# Mutating a helical minibinder against a PIN domain protein

The starting design was a 63-residue minibinder that laid its second helix across a PIN domain-containing protein from unclassified Bacteroidota.

Target: MKLLLDTQAFIWFSENDKSLSQKIKNEIEDTDNLIMVSIASLWEMTIKMGLGKLKLSCDIEKMIEKLYQNGFELLTILPDHLIKLSTLNLFHRNPFDRIIISQGLYENIRIISSDPIFDEYGVRRVWY

Starting design: STLQEMIEDTFNLVVEAEAQVAGAKLDIKENGATEDSERNLRIAKARLEGRSRRLAELKAKAQ

Here is the predicted structure of the unmutated complex.
Amino acid sequence: MKLLLDTQAFIWFSENDKSLSQKIKNEIEDTDNLIMVSIASLWEMTIKMGLGKLKLSCDIEKMIEKLYQNGFELLTILPDHLIKLSTLNLFHRNPFDRIIISQGLYENIRIISSDPIFDEYGVRRVWY
Amino acid sequence: STLQEMIEDTFNLVVEAEAQVAGAKLDIKENGATEDSERNLRIAKARLEGRSRRLAELKAKAQ
């Protein structure tokens, strides 16, 4: 099954943060699942690190290396993702979340996210 | 997708990653190492490592 991580879930997994339950960690590590991370998440992280609002154990280059070493795939932004975005109601203002949501809706991929606002957009959110 | 479909898709991704590693090595050989070309090679190797491990694990499930 394809699973798309939101930005926070990717950070928590990469940092081995206990905010991810063991059950979610097991889903991410299950080889039956192809784990995807949006380029929008890397963009958001780069911005927040440059502003001093996000502190990670390593720089963005190392985070990209970790992404691939974990067997994750990078989901690039396609025109069809932006067309989908243009149809979304404005339930919140985070532009990175809204791109990720649009990708999940267009690609029909479940999203691992702790944020219940994702449910308002009609995505298949995975969190337990 | 079936297990066999996942194996075939992952095999194709491994082949792509192998070509990317070979291309990155050739670029360094022909044009010399730079910060950017060495980073490109490290990322290509990481992609190959992750895809190859996934392929091996999927194949083990088929047996």

Binder residues Arg39 to Arg47 lay along a target helix bearing Glu61, Ile64, Glu65, Tyr68 and Gln69. Further on, Arg51 paired with target Glu73, while Arg54, Glu57 and Lys61 met the target segment from Asp30 to Leu34. All structures and outcomes here were computed rather than measured. Below, residues belong to the binder unless assigned to the target.

## Valine, glycine, lysine and aspartate in place of Arg42, Ile43, Arg54 and Glu57

The original residues spanned the site, forming salt bridges with target Glu61 and Glu65 and contacting target Ile64, Tyr68, Thr31, Asn33 and Leu34. The variant ranked far lower than the start and could not be placed reliably. Lost salt bridges and a helix-loosening glycine may both have contributed.

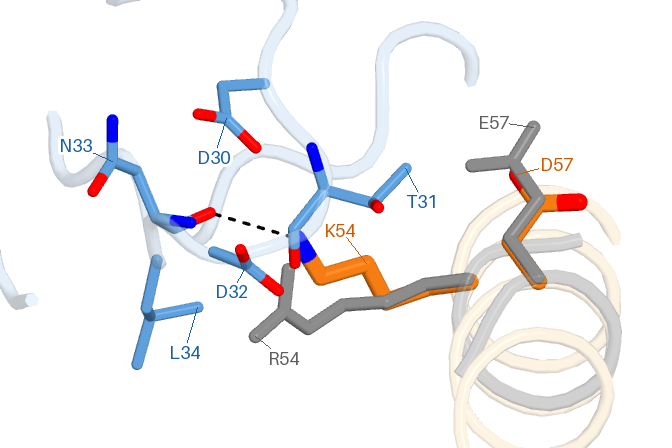
Lysine and aspartate in place of Arg54 and Glu57 near target Asp30 to Leu34, with old side chains gray, new ones orange and target residues blue. Throughout, dashed lines are the polar contacts of just the one model drawn; some don't hold up in repeat predictions, and the text doesn't count them.

## Phenylalanine in place of Ile43

Ile43 rested against target Ile64 and Tyr68. Predicted affinity was higher, and this variant became the running best. The ring kept both contacts and added target Glu61 and Glu65. Broader packing probably outweighed the loss of Arg42's salt bridge to target Glu65.

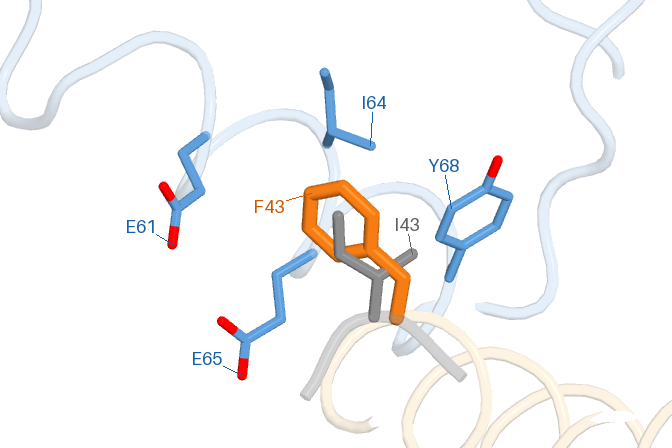
Phenylalanine in place of Ile43, beside target Glu61, Ile64, Glu65 and Tyr68.

## Serine in place of Gly50

Gly50 grazed target Tyr68, Gln69 and Gly71. The calculation disfavored the mutation, although serine hydrogen-bonded to the backbone of target Tyr68. That bond may not have repaid the cost of crowding a hydroxyl into the interface.

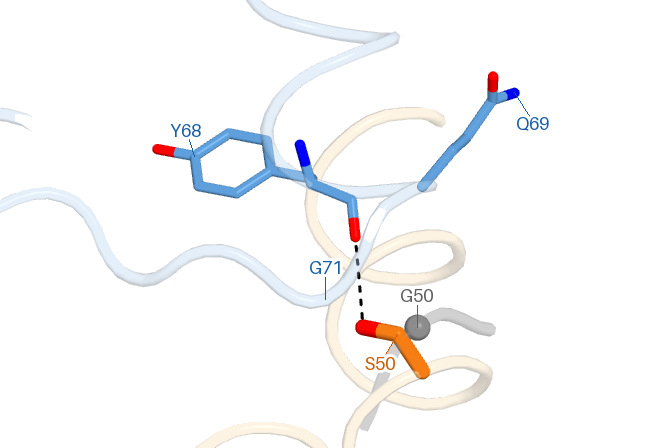
Serine in place of Gly50, near target Tyr68, Gln69 and Gly71.

## Glutamate in place of Lys59

Lys59 had no lasting contact with the target. The ranking was essentially unchanged, and lysine stayed. Glutamate found no partner either, which probably explains why reversing the charge mattered so little.

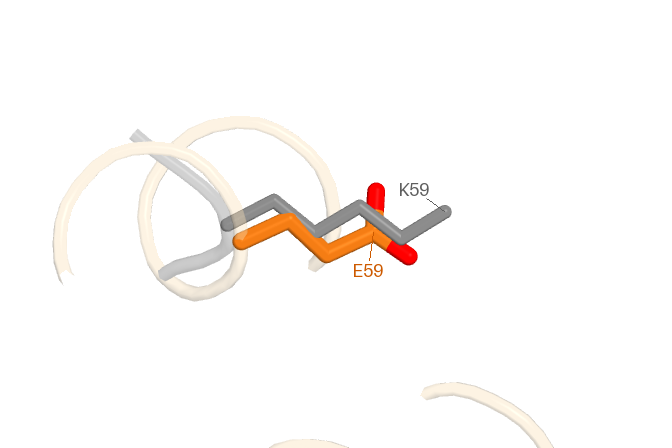
Glutamate in place of Lys59, with no target residue near enough to draw.

## Phenylalanine, histidine and tyrosine in place of Arg47, Glu57 and Lys61

Arg47 leaned on target Tyr68 and Glu57 on target Thr31, while Lys61 paired with target Asp30 and Asp32. Predicted affinity was much lower, and no dependable pose emerged. Removing the positive charge beside the acidic loop is one plausible cause.

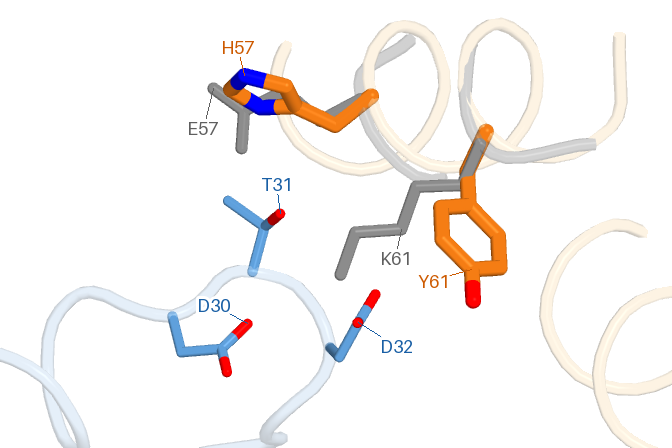
Tyrosine and histidine in place of Lys61 and Glu57, near target Asp30, Thr31 and Asp32.

## Lysine, alanine and arginine in place of Leu13, Leu26 and Lys61

On the first helix, Leu13 brushed target Glu73 and Leu26 had no steady partner; Lys61 held the acidic loop. This variant ranked higher, and all three mutations were carried forward. Lys13 packed against target Glu73, perhaps benefiting from the opposite charge. Arg61 kept both salt bridges but lost lysine's hydrogen bond to target Thr31. No mutation could be credited alone.

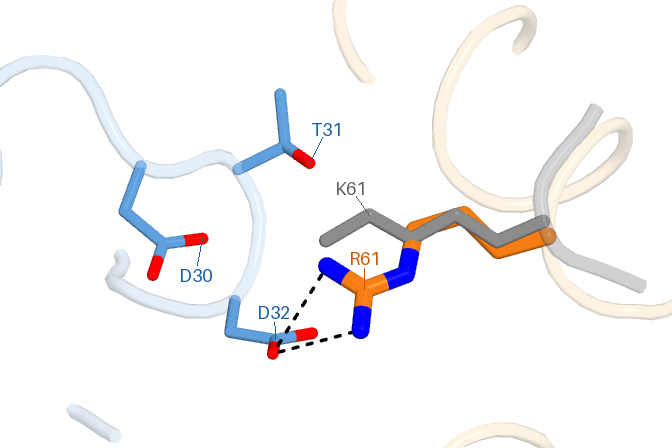
Arginine in place of Lys61, beside target Asp30, Thr31 and Asp32.

## Arginine, glutamate, leucine and methionine in place of Lys13, Arg42, Phe43 and Leu58

Lys13 touched target Glu73, Arg42 paired with target Glu61, Phe43 covered the target helix, and Leu58 grazed target Thr31. The combination was strongly disfavored. Glu42 sat near the like charge of target Glu65, and Leu43 reached only target Ile64 and Glu65. Repulsion and reduced packing apparently outweighed new salt bridges from Arg13 and Arg39 to target Glu73 and Glu61, respectively.

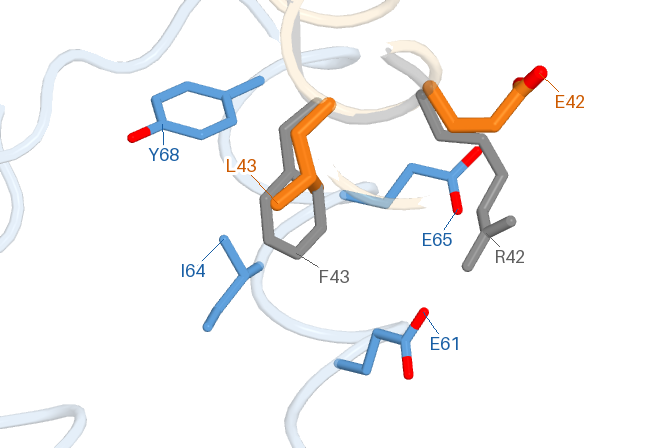
Leucine and glutamate in place of Phe43 and Arg42, beside target Glu61, Ile64, Glu65 and Tyr68.

## Leucine, isoleucine, glutamine and lysine in place of Lys13, Phe43, Arg47 and Arg61

Lys13 met target Glu73, Phe43 and Arg47 shared target Tyr68, and Arg61 engaged the acidic loop. The variant ranked lower. The three reverted positions resumed their starting contacts, and Gln47 still touched target Tyr68. Losing the ring at 43 probably contributed, given its benefit in isolation.

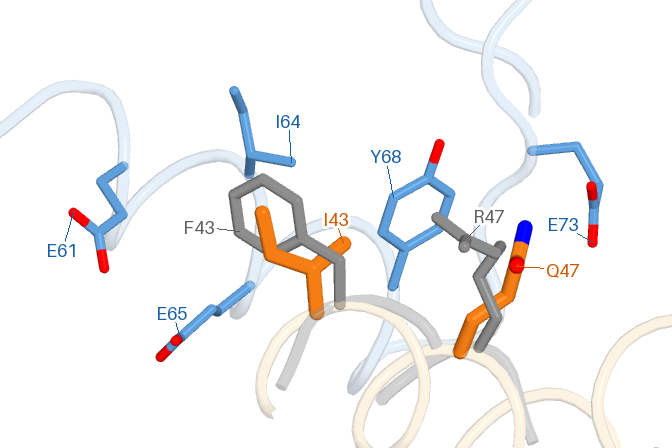
Isoleucine and glutamine in place of Phe43 and Arg47, near target Ile64, Tyr68 and Glu73.

## Glutamine, isoleucine and tyrosine in place of Arg39, Ala46 and Leu58

Arg39 lay against target Glu61, Ala46 skimmed the target helix, and Leu58 brushed target Thr31. Predicted affinity was far lower. The binder shifted, with Gln39 hydrogen-bonding to target Glu107, Ile46 meeting target Leu34 and Glu73, and Tyr58 lacking a steady partner. Isoleucine may have been too bulky for the original fit.

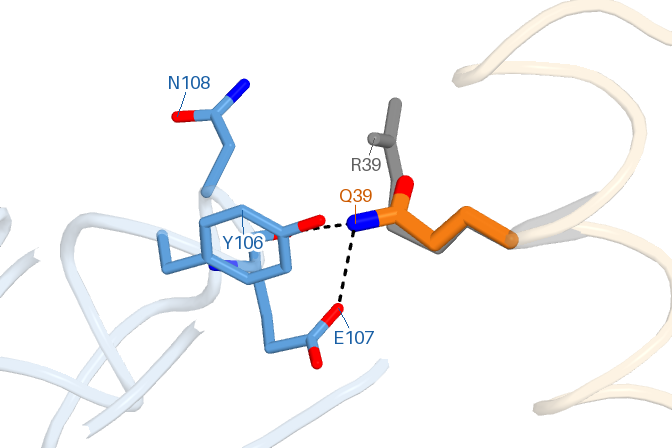
Glutamine in place of Arg39, with the binders superimposed, near target Tyr106, Glu107 and Asn108.

## Valine, tyrosine, methionine and tyrosine in place of Ala46, Arg47, Glu49 and Arg51

Ala46 and Glu49 lightly touched the target helix, Arg47 rested on target Tyr68, and Arg51 paired with target Glu73. This variant ranked far lower, its placement uncertain. Crowding at 46 or the missing charge at 51 could have been responsible.

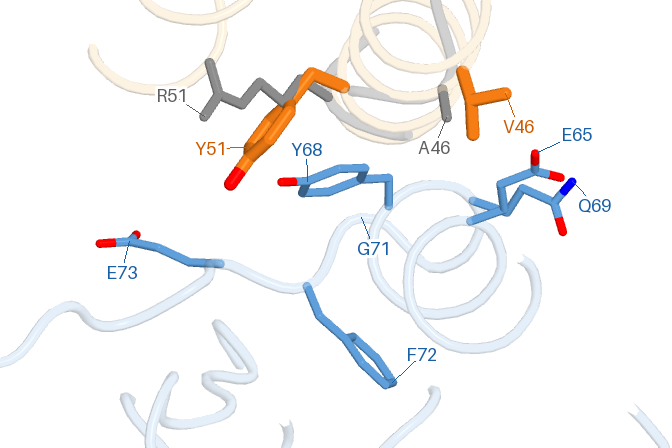
Valine and tyrosine in place of Ala46 and Arg51, near target Glu65, Tyr68, Gln69 and Glu73.

## Glutamine, tyrosine, serine and arginine in place of Arg42, Phe43, Arg47 and Glu49

All four residues bordered the target helix, where Arg42 formed its salt bridge with target Glu61. The calculation strongly disfavored the set. Yet Gln42, Tyr43 and Arg49 hydrogen-bonded to the target's Glu65, Glu61 backbone and Gln69, respectively, and Ser47 still touched target Tyr68. Hydrogen bonds compete with water, so these may have been poor compensation for the salt bridge and the long side chain at 47.

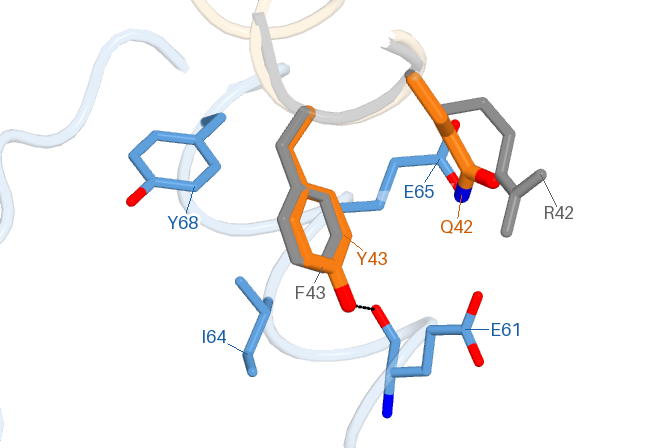
Tyrosine and glutamine in place of Phe43 and Arg42, beside target Glu61, Ile64, Glu65 and Tyr68.

## Arginine, glutamate, valine and arginine in place of Phe43, Gly50, Arg53 and Glu57

Phe43 and Gly50 faced the target helix, Arg53 bonded to the backbone of target Gln69, and Glu57 touched target Thr31. Predicted affinity was much lower, with no trustworthy pose. Losing the ring and enlarging position 50 were likely liabilities, judging from the single mutations.

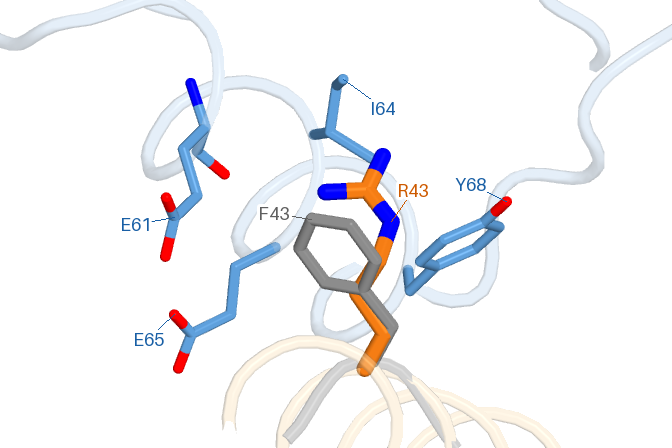
Arginine in place of Phe43, overlaid on the earlier pose beside target Glu61, Ile64, Glu65 and Tyr68.

## Arginine, histidine, tryptophan and methionine in place of Lys13, Arg39, Ala46 and Arg54

Lys13 and Arg39 touched target glutamates, Ala46 skimmed the target helix, and Arg54 bonded to the backbone of target Thr31 and Asn33. The variant ranked far lower and found no convincing position. Tryptophan may not have fitted, and methionine's side chain cannot donate arginine's hydrogen bonds.

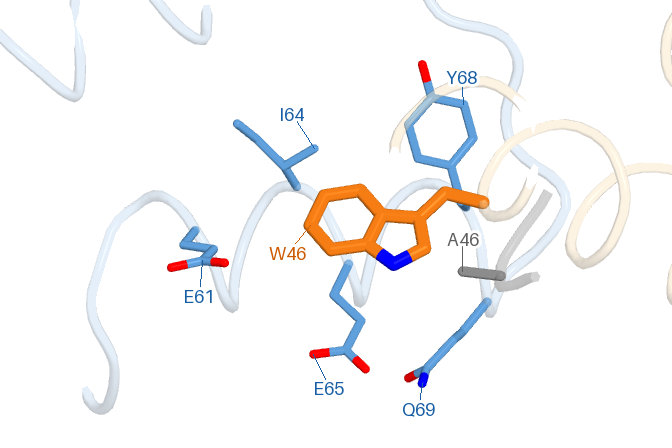
Tryptophan in place of Ala46, near target Glu65, Tyr68 and Gln69.

## Tyrosine, threonine and methionine in place of Arg42, Arg54 and Leu58

Arg42 paired with target Glu61, while Arg54 bonded to target Thr31 and Leu58 grazed it. These mutations were heavily disfavored, leaving the pose unresolved. Removing both arginines plausibly loosened both ends of the interface.

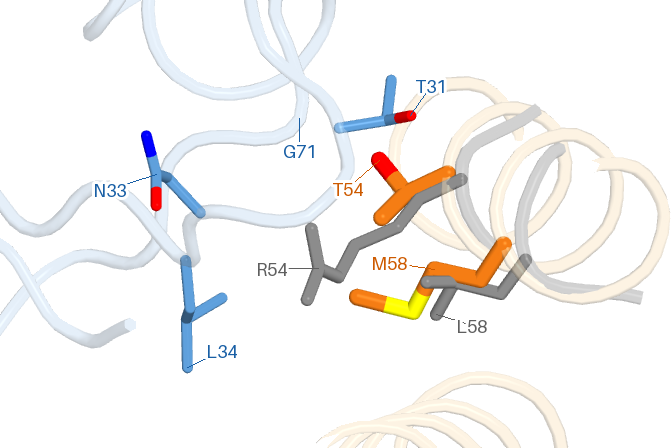
Threonine and methionine in place of Arg54 and Leu58, near target Thr31, Asn33, Leu34 and Gly71.

## Phenylalanine in place of Glu49

Glu49 made only glancing contact with target Gln69. Predicted affinity was far lower, and the binder could not be placed with confidence. So slight a contact does not explain the result.

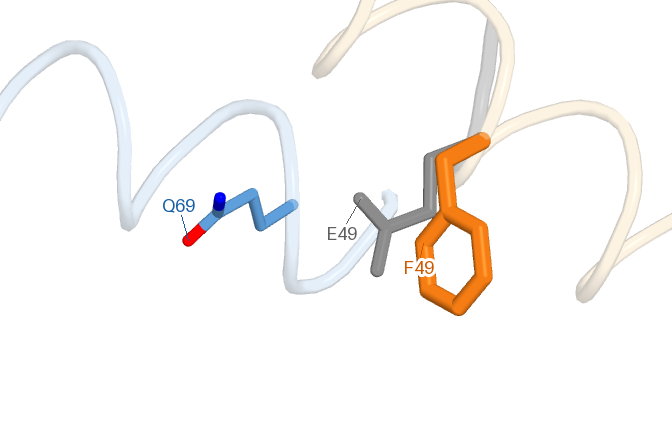
Phenylalanine in place of Glu49, overlaid on the earlier pose beside target Gln69.

## Phenylalanine in place of Glu49, and lysines in place of Arg53, Glu57 and Arg61

Glu49 and Arg53 met target Gln69, Glu57 touched target Thr31, and Arg61 paired with target Asp30 and Asp32. The calculation favored this variant, making it the running best. Phe49 packed against target Gln69, Lys53 had no steady contact, Lys57 touched target Thr31, and Lys61 paired only with target Asp32. A positive charge at 57 might suit the acidic loop, although Arg57 had appeared in a disfavored set. The contacts do not explain why Phe49 was tolerated here but not alone.

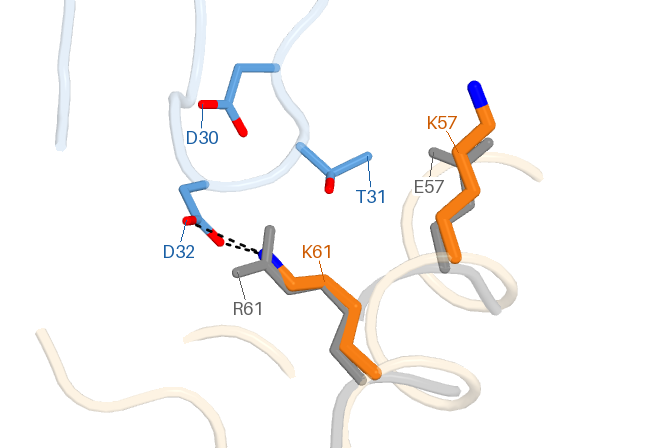
Lysines in place of Arg61 and Glu57, beside target Asp30, Thr31 and Asp32.

## Phenylalanine in place of Leu58

Leu58 now rested against target Thr31. The variant ranked lower. Phe58 also reached target Asp32, but Arg54 left the backbone of target Thr31 and Asn33 for target Gly71 and Glu73. The ring may have displaced it from a better arrangement.

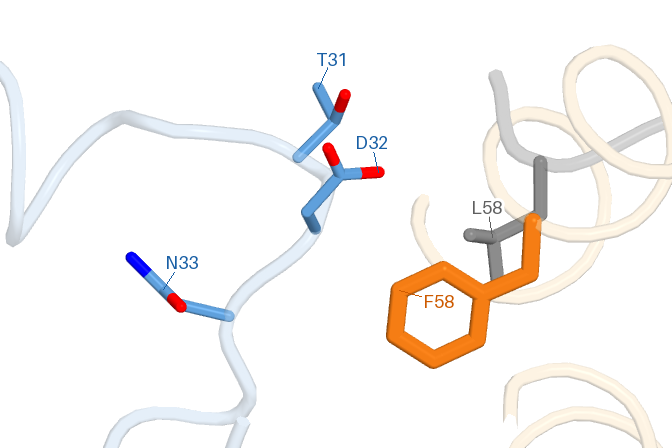
Phenylalanine in place of Leu58, near target Thr31, Asp32 and Asn33.

## What the predictions favor

The overall best design carried Lys13, Ala26, Phe43, Phe49, Lys53 and Lys57. It ranked far higher than the start, with a confidently predicted interface.

Final design: STLQEMIEDTFNKVVEAEAQVAGAKADIKENGATEDSERNLRFAKARLFGRSKRLAKLKAKAQ

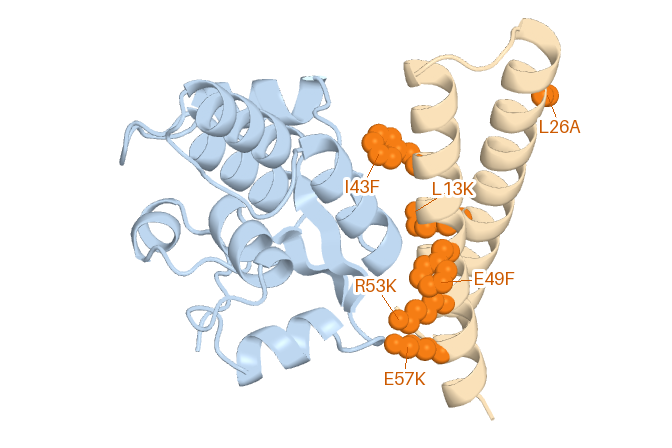
The final complex, with the target pale blue, the binder pale orange and side chains that differ from the start as orange spheres.

The predictions favor phenylalanine at 43, covering the target helix around Ile64 and Tyr68, with Arg47 packed alongside. They also favor positive side chains facing the target's acids: Arg39 and Arg42 at target Glu61, Lys13 and Arg51 at target Glu73, and lysine or arginine at 61 by target Asp32. Arg54 supplies hydrogen bonds to the target backbone. Apart from Phe43, these preferences rest on contacts and combined mutations.

The calculations argue against enlarging Gly50 or placing phenylalanine at 58, or at 49 on its own. Less certainly, they disfavor bulk at 46, a negative charge at 42, and trading salt bridges for neutral hydrogen bonds.